Client: The target is a protein from Paenibacillus popilliae annotated as a thiol-disulfide isomerase and thioredoxin, possibly just one domain of it. The binder is an antibody Fv, with each chain numbered straight through from its first residue.
Target: MILPKFMIQGGDVMSQDSYSEFLEALSMNREIEFTYNGTLYALVYHQEGWCLVNRNATLSKYYNDNLKLLELEIDGHTIKELLKNNKITIEVIF
Starting design: VH: QVQLVQSGAEVKKPGASVKVSCKASGYTRTFDKFSWVRQAPGQGLEWMGVISYFFPPEYAQKLQGRVTMTTDTSTSTAYMELRSLRSDDTAVYYCARKVPEGKAVWGQGTTVTVSS VL: DIQMTQSPSSLSASVGDRVTITCRASEDIGNLLSWYQQKPGKAPKLLIYAADNLETGVPSRFSGSGSGTDFTLTISSLQPEDFATYYCQQNQYYWTFGQGTKLEIK

The predicted pose of the binder on its target:
Amino acid sequence: MILPKFMIQGGDVMSQDSYSEFLEALSMNREIEFTYNGTLYALVYHQEGWCLVNRNATLSKYYNDNLKLLELEIDGHTIKELLKNNKITIEVIF
Amino acid sequence: QVQLVQSGAEVKKPGASVKVSCKASGYTRTFDKFSWVRQAPGQGLEWMGVISYFFPPEYAQKLQGRVTMTTDTSTSTAYMELRSLRSDDTAVYYCARKVPEGKAVWGQGTTVTVSS
Amino acid sequence: DIQMTQSPSSLSASVGDRVTITCRASEDIGNLLSWYQQKPGKAPKLLIYAADNLETGVPSRFSGSGSGTDFTLTISSLQPEDFATYYCQQNQYYWTFGQGTKLEIK
């Protein structure tokens, strides 16, 4: 069973805090910049919805529901998985 | 802290063009966004458009065809050019930049006066 | 396009009064709502960001509340320097402003 997100106290439970931070930010319609394996990505709103980008290109279609972005894959893993495994560094939440 | 310094006041005749610059001091980010906002004397604030270093600009519908926004990453400067000026384009023009925590930072404003 | 409607358009109040200004968005904007104060001849000054966060240097008599579509700016005890025009702004990718509320001394 997965530990409650609250945790907070440092230690392994920290990996759950990154996913919770993304979820909270997206629920408030906040754009996010993050890195994974040294590459900069962003979850941004442009034109007709939310999408995933890197420095060079738009990497996904547009979504009205930004929570769907968490199911997008980078290197064969969903962003949700990468967050839960503490593989993503949040750079900025707007 | 990010600071935005705009170019100086301009006086123009109807039919001319004006190009206002907005230099960001400090740190440049790949996905930085600059909005342009203007305020005519005695009026409210009017959004003109947005541009970033990554995405093409998007303009308020009423200004389509008359406005061009550009950026120069090497100088951390955003530009707004308004063409075919009319007297009702007289306003203070502001640039603003979205920053973390849902905030924005504003330039000091550039007064553009269009008079015959 | 997200429309922002402020109420009231103007009001008169006395020093010491409690003042409330409301702002309604035409669609859910989460908490991406800012409040600005503007005095004649000056640029807008940020008061509140992300609906309820007080900007550095802004007196604690100012407060913001709300989320989704309905937002409120409150001044708990009006001071002489608070007579100004107030604007709400949604600040997602496309920005829109309320029409302003002019606060005058009675």
Where does the antibody sit?

Consultant: On a face built from strands and loops. Target residues N29, R30, E31 and E33 make it polar and charged. L40, A42, V44 and V53 form a greasy patch, Y45, H46 and W50 add rings, and V92, I93 and F94 line the far edge. In the starting model, heavy-chain F31, F54 and F55 cover the greasy patch and its rim, heavy-chain K33 pairs with E31, and the light chain reaches M28 to R30 and Y45. Both the structures and the verdicts on whether a mutation helps, hurts or leaves binding alone come from computation, not from experiment.

Client: Take heavy-chain V99L and P100A with light-chain Q92R. What is the predicted consequence for binding?

Consultant: In the starting design, V99 only grazes F94, P100 packs against V92, and Q92 hydrogen-bonds to N29. The predicted consequence: decline, and a large one. The starting design remains the incumbent. The model finds no dependable placement for these three residues, so there are no new contacts to explain the fall, and no single mutation can be blamed.

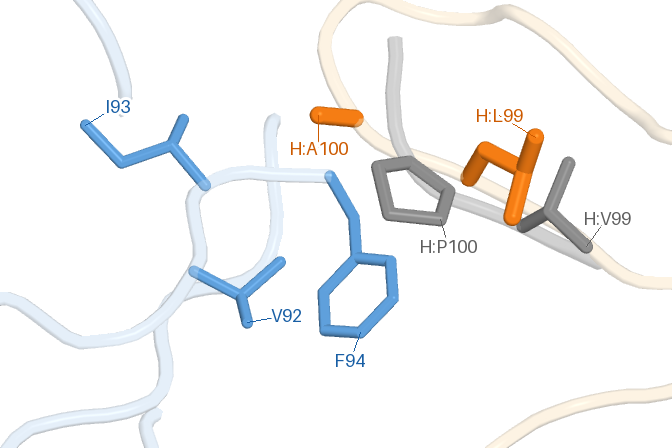
Heavy-chain P100A and V99L near target V92, I93 and F94, with old side chains in gray, new ones in orange and target residues in blue. Dashes in these pictures mark polar contacts in a single prediction; only those that persist from model to model count as bonds in the text.

Client: Next, heavy-chain F31H and G102S with light-chain I29S. What happens to predicted binding strength?

Consultant: F31 lies against E33, L40, A42, V53 and N54. G102 and I29 make only light contact. Predicted binding strength decreases, so the incumbent stays. H31 hydrogen-bonds to E33 and packs on V44 and F94, but it leaves L40, A42 and V53. S102 gains hydrogen bonds to F94, while S29 touches nothing steadily. A likely factor is that histidine, smaller and more polar than phenylalanine, fills the greasy patch less well.

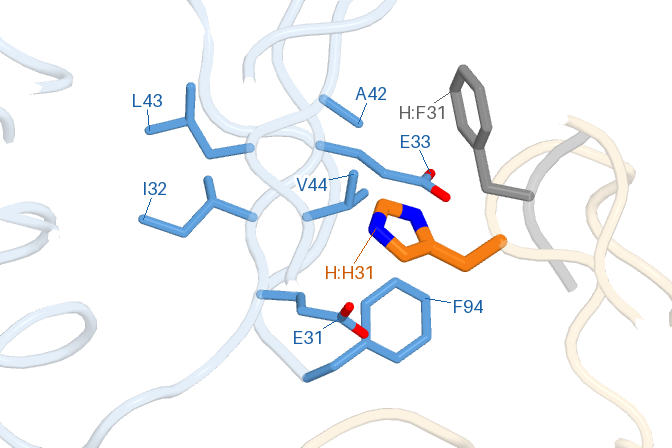
Heavy-chain F31H, shown with target residues including E33, A42, V44 and F94.

Client: Is heavy-chain F54D with light-chain L32V predicted to bind less well than the incumbent?

Consultant: F54 packs across V53, R55, N56 and A57, and L32 rests on N29 and R30. Yes, it is predicted to bind much less well, and the incumbent is kept. D54 merely grazes R55, and V32 keeps N29 but loses R30. Aspartate is small and charged, so it probably cannot replace the broad packing of the aromatic ring.

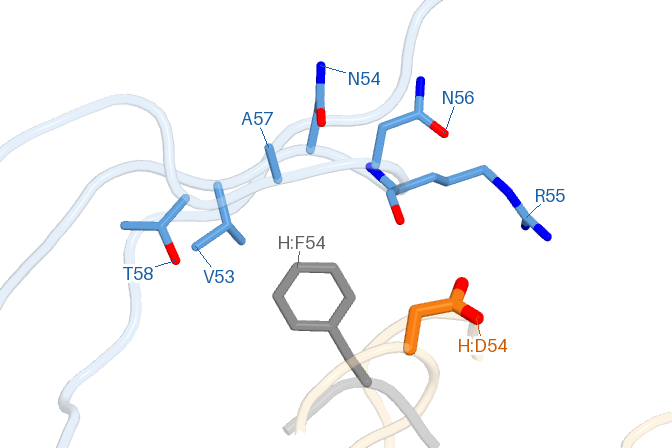
Heavy-chain F54D beside target V53, R55, N56 and A57.

Client: Now heavy-chain E58Y with light-chain L32H. Is predicted binding better, or not?

Consultant: E58 hydrogen-bonds to H46, and L32 again packs on N29 and R30. Better, yes, by prediction, and this candidate becomes the incumbent. H32 hydrogen-bonds to the backbone of M28 and to R30, while Y58 trades H46 for packing on Q47. Light-chain N31 also gains a hydrogen bond to R30. Histidine can hydrogen-bond where leucine cannot, which plausibly suits this polar loop, though E58Y came along with it.

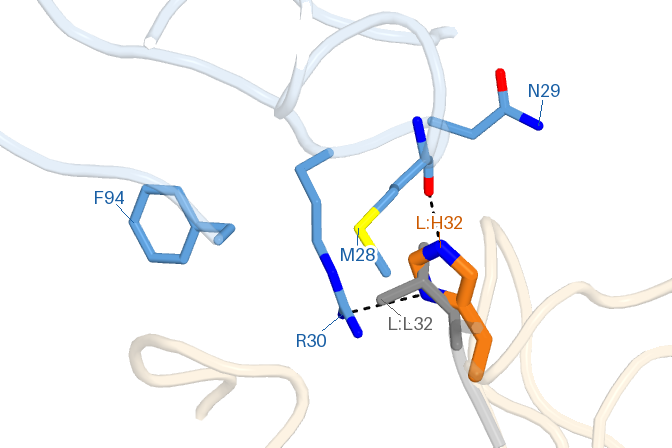
Light-chain L32H facing target M28, N29 and R30.

Client: On that new incumbent, is heavy-chain F54L with E101G predicted to bind less well?

Consultant: F54 still packs on V53, R55, N56 and A57, while E101 lies only lightly against R30, I93 and F94. Yes, much less well, according to the predictions, so the incumbent stands. L54 keeps V53 and N56 only. G101 gains a backbone-to-backbone hydrogen bond with I93, but heavy-chain K98 loses its salt bridge with E31, and light-chain Y93 loses N29 and W50. Leucine's smaller, non-aromatic side chain may contribute, but the pair cannot be separated.

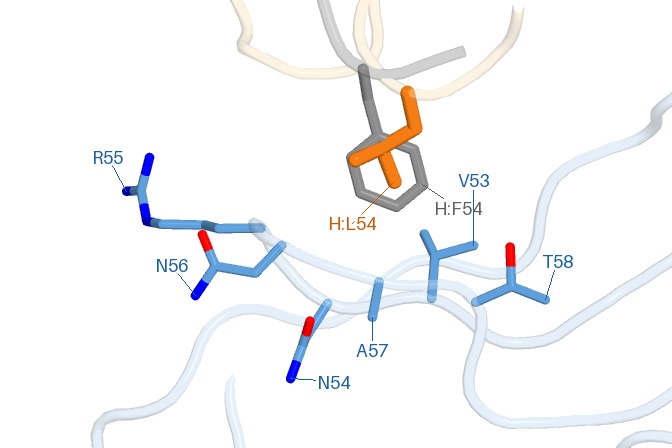
Heavy-chain F54L beside target V53, R55, N56 and A57.

Client: My colleague thinks light-chain N31W with H32E is predicted to bind more poorly than the incumbent. Is that so?

Consultant: N31 hydrogen-bonds to R30, and H32 bonds to R30 and to the backbone of M28. Yes, your colleague is right about the prediction: computed binding is much poorer, and the incumbent stays. Yet W31 packs on S27 and M28, and E32 forms a salt bridge with R30. Those local contacts look reasonable, so they do not explain the drop. Elsewhere, heavy-chain K98 lets go of E31 and F94.

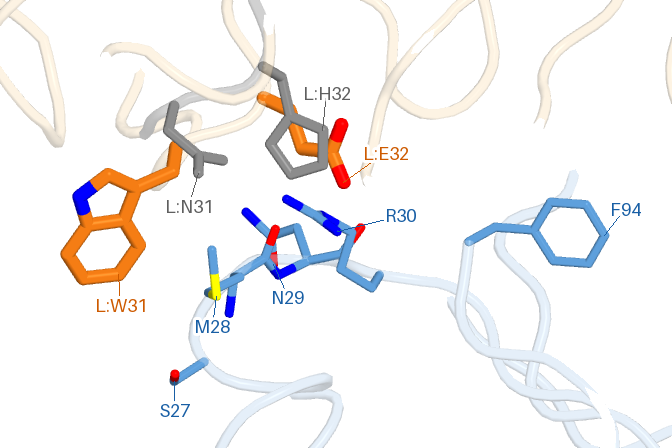
Light-chain H32E and N31W near target S27, M28, N29 and R30.

Client: Heavy-chain K33F with light-chain A50Q and Q92H: a verdict on the predicted effect on binding?

Consultant: K33 forms a salt bridge with E31 and hydrogen-bonds to the backbone of Y45. A50 brushes R30, and Q92 hydrogen-bonds to N29. The predicted effect is decline, again large, and the incumbent is unchanged. The model does not settle these residues into a dependable position, so new contacts cannot be read. Phenylalanine has no charge to offer E31, which may be part of the problem.

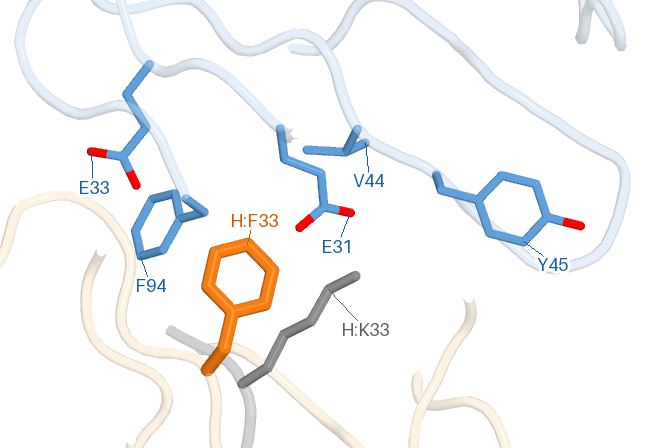
Heavy-chain K33F near target E31, Y45 and F94.

Client: What does heavy-chain F55L with P100V do to predicted binding strength?

Consultant: F55 packs on V44, H46 and V53, and P100 on V92. Binding strength is predicted to decrease, so the incumbent is retained. L55 keeps V44 and H46 but loses V53, and V100 makes only glancing contact with V92, I93 and F94. Neighboring F54 also loses V53 and A57. Reduced packing may matter, but neither mutation is isolated.

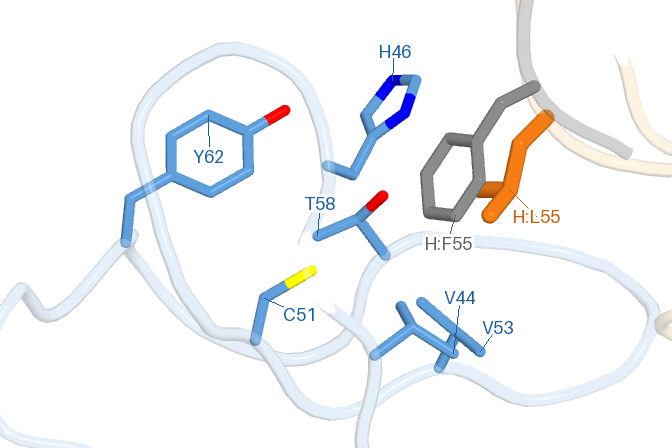
Heavy-chain F55L near target V44, H46 and V53.

Client: Is heavy-chain K33I with F55I predicted to bind less well than the incumbent?

Consultant: K33 holds E31 and the backbone of Y45, while F55 covers V44, H46 and V53. Yes, less well is the prediction, and the incumbent stays. I33 packs on F94 instead, and I55 keeps only H46. Heavy-chain R29 also loses its salt bridge with E33. Isoleucine is uncharged, so the lost pairing with E31 is a plausible contributor.

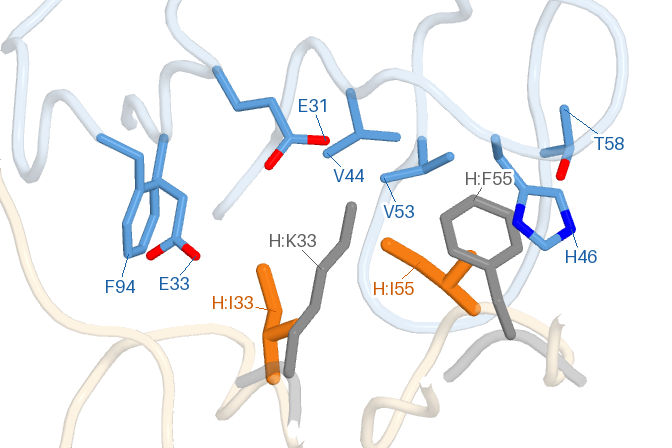
Heavy-chain F55I and K33I near target E31, V44, H46, V53 and F94.

Client: Consider heavy-chain T30R, F55L and Y58E together. Is predicted binding better, or not?

Consultant: T30 packs on R55, F55 on V44, H46 and V53, and Y58 on Q47. Y58E restores the starting residue. Better, yes, in the model's view, and this candidate is the new incumbent. R30 forms a salt bridge with E33, L55 keeps V44 and H46, and E58 packs on H46 and hydrogen-bonds to the backbone of Q47. The positive charge facing E33 probably helps, though R29 gives up its own salt bridge there and the three mutations are not separated.

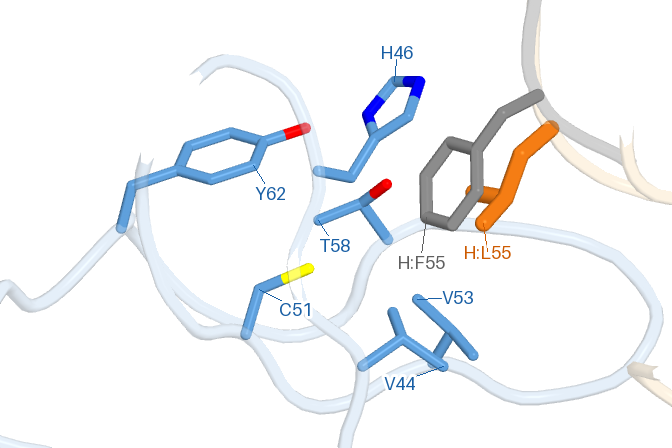
Heavy-chain F55L near target V44, H46 and V53.

Client: Is heavy-chain P100A with E101G predicted to bind less well than this incumbent?

Consultant: P100 packs on V92, and E101 shares a backbone-to-backbone hydrogen bond with I93. No, the prediction is about equal binding, so the incumbent is not replaced. A100 only skims V92, I93 and F94, while G101 keeps the bond to I93. That bond does not depend on a side chain, which may be why the pair is tolerated.

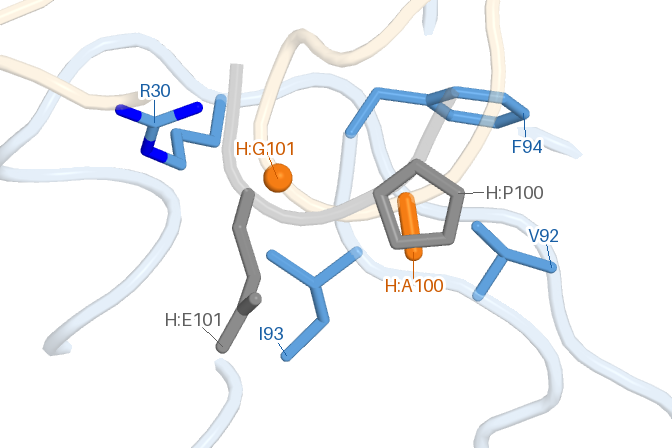
Heavy-chain E101G and P100A near target V92, I93 and F94.

Client: My colleague says heavy-chain F54L with E101G is predicted to bind more poorly here. Do you agree?

Consultant: In this incumbent, F54 packs on R55, and E101 has its backbone bond with I93. Yes, your colleague reads it correctly: predicted binding is weaker, and the incumbent stays. L54 shifts to V53 and A57, and G101 loses the steady bond to I93. Since E101G was tolerated beside P100A, suspicion leans toward losing the aromatic ring at 54, without proof.

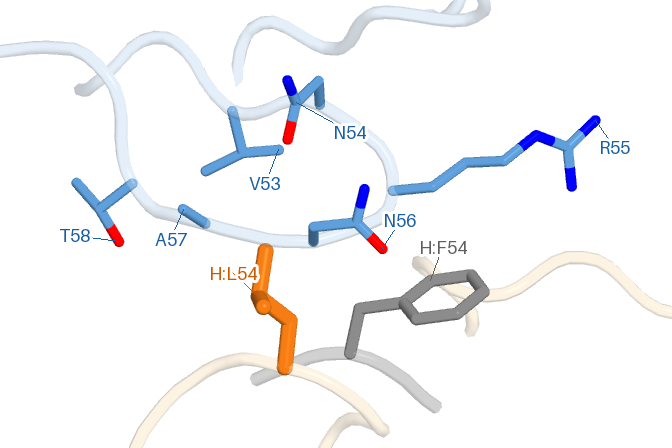
Heavy-chain F54L beside target V53, R55 and A57.

Client: Heavy-chain R30N and P100W with light-chain Y94L: a verdict on the predicted consequence?

Consultant: R30 has its salt bridge with E33, P100 packs on V92, and Y94 packs on Y45. Decline, by a wide margin, is the forecast, and the incumbent holds. N30 packs on L40 instead, W100 makes only light contact, and L94 has no steady partner. Asparagine carries no charge to pair with E33, a likely part of the predicted loss.

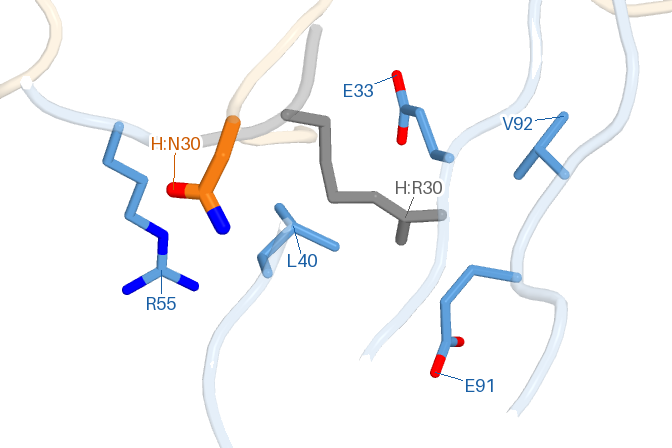
Heavy-chain R30N near target E33, L40 and R55.

Client: What is the predicted impact of heavy-chain R30H and E101G with light-chain H32L?

Consultant: R30 pairs with E33, E101 bonds to I93 through its backbone, and H32 hydrogen-bonds to the backbone of M28. Binding strength is predicted to fall sharply, leaving the incumbent in place. H30 packs on L40, G101 has only loose contacts, and L32 packs on N29. Losing the salt bridge to E33 and the hydrogen bond to M28 could both contribute.

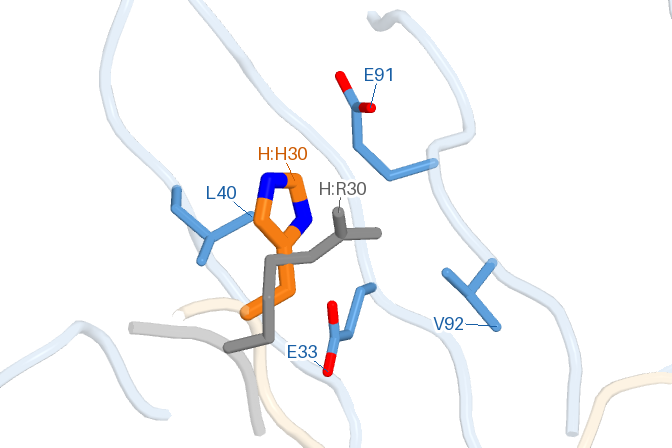
Heavy-chain R30H near target E33 and L40.

Client: Is heavy-chain P100A with light-chain G30N predicted to bind less well than the incumbent?

Consultant: P100 packs on V92, and light-chain G30 has no steady contact. No, it is predicted to bind better, and it becomes the incumbent. A100 only lightly touches V92, I93 and F94, while N30 packs on M28. Asparagine supplies a side chain where glycine has none, which may help, though P100A is not ruled out as a contributor.

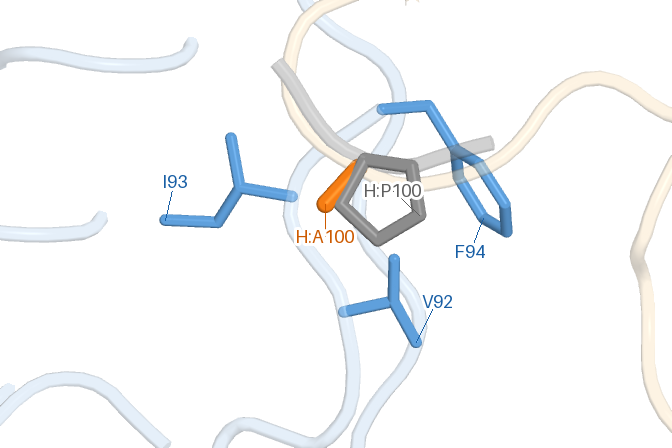
Heavy-chain P100A near target V92, I93 and F94.

Client: And heavy-chain A100Y with light-chain Y93L: is predicted binding better, or not?

Consultant: A100 touches the far edge lightly. Y93 hydrogen-bonds to N29 and packs on N29, Y45 and W50. Not better: it is predicted to be much worse, and the incumbent stays. Y100 still has only light contacts, and L93 keeps Y45 and W50 but loses N29. Leucine's side chain cannot hydrogen-bond, a plausible part of the loss.

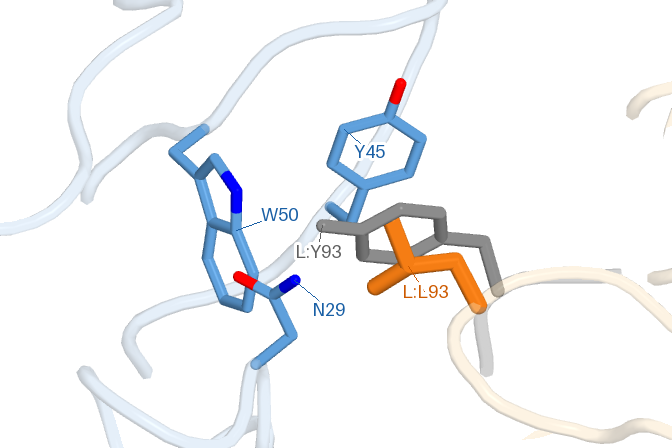
Light-chain Y93L near target N29, Y45 and W50.

Client: Which design stands best overall, then?

Consultant: The candidate with heavy-chain P100A and light-chain G30N, predicted to be far better than the starting design. Relative to that start, it carries heavy-chain T30R, F55L and P100A, plus light-chain G30N and L32H.
Final design: VH: QVQLVQSGAEVKKPGASVKVSCKASGYTRRFDKFSWVRQAPGQGLEWMGVISYFLPPEYAQKLQGRVTMTTDTSTSTAYMELRSLRSDDTAVYYCARKVAEGKAVWGQGTTVTVSS VL: DIQMTQSPSSLSASVGDRVTITCRASEDINNHLSWYQQKPGKAPKLLIYAADNLETGVPSRFSGSGSGTDFTLTISSLQPEDFATYYCQQNQYYWTFGQGTKLEIK

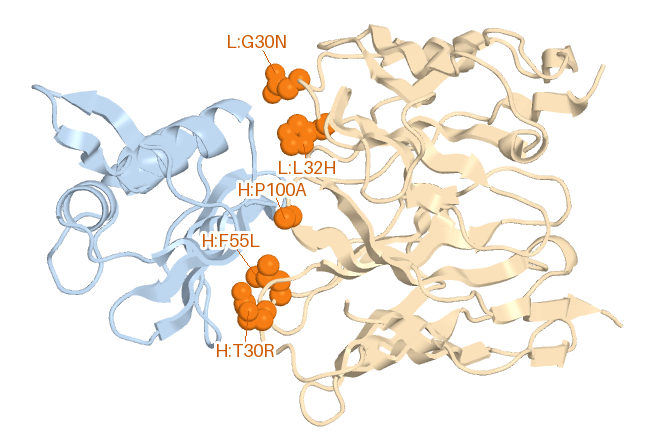
The whole final complex, with the target in pale blue, the binder in pale orange and the side chains that differ from the start as orange spheres.

Client: What does this target want from a binder?

Consultant: The predictions favor positive charge facing its acidic residues: heavy-chain R30 toward E33 and E91, and K33 toward E31. Every uncharged replacement tried at K33, and both asparagine and histidine at R30, came in candidates predicted to be weaker.

They also favor aromatic rings at heavy-chain F31 and F54 over the greasy patch and its rim. Histidine at 31, and aspartate or leucine at 54, all accompanied predicted losses. Position 55 needs a greasy side chain, but leucine appears in both a weaker and a stronger candidate, so phenylalanine is not clearly required.

On the light chain, H32 suits M28 and R30; leucine, valine and glutamate there all sat in designs predicted to be weaker. Y93 is worth keeping for N29, Y45 and W50, and N30 adds contact with M28.

At heavy-chain 100, alanine is tolerated in some company, while valine, tryptophan and tyrosine appeared only in candidates with predicted losses. Position 58 accepts glutamate or tyrosine in improved designs, and glycine at 101 depends on its company. Because mutations always came in groups, these are leanings, not proofs. Avoid stripping charge opposite the acids or aromatic rings from the greasy patch.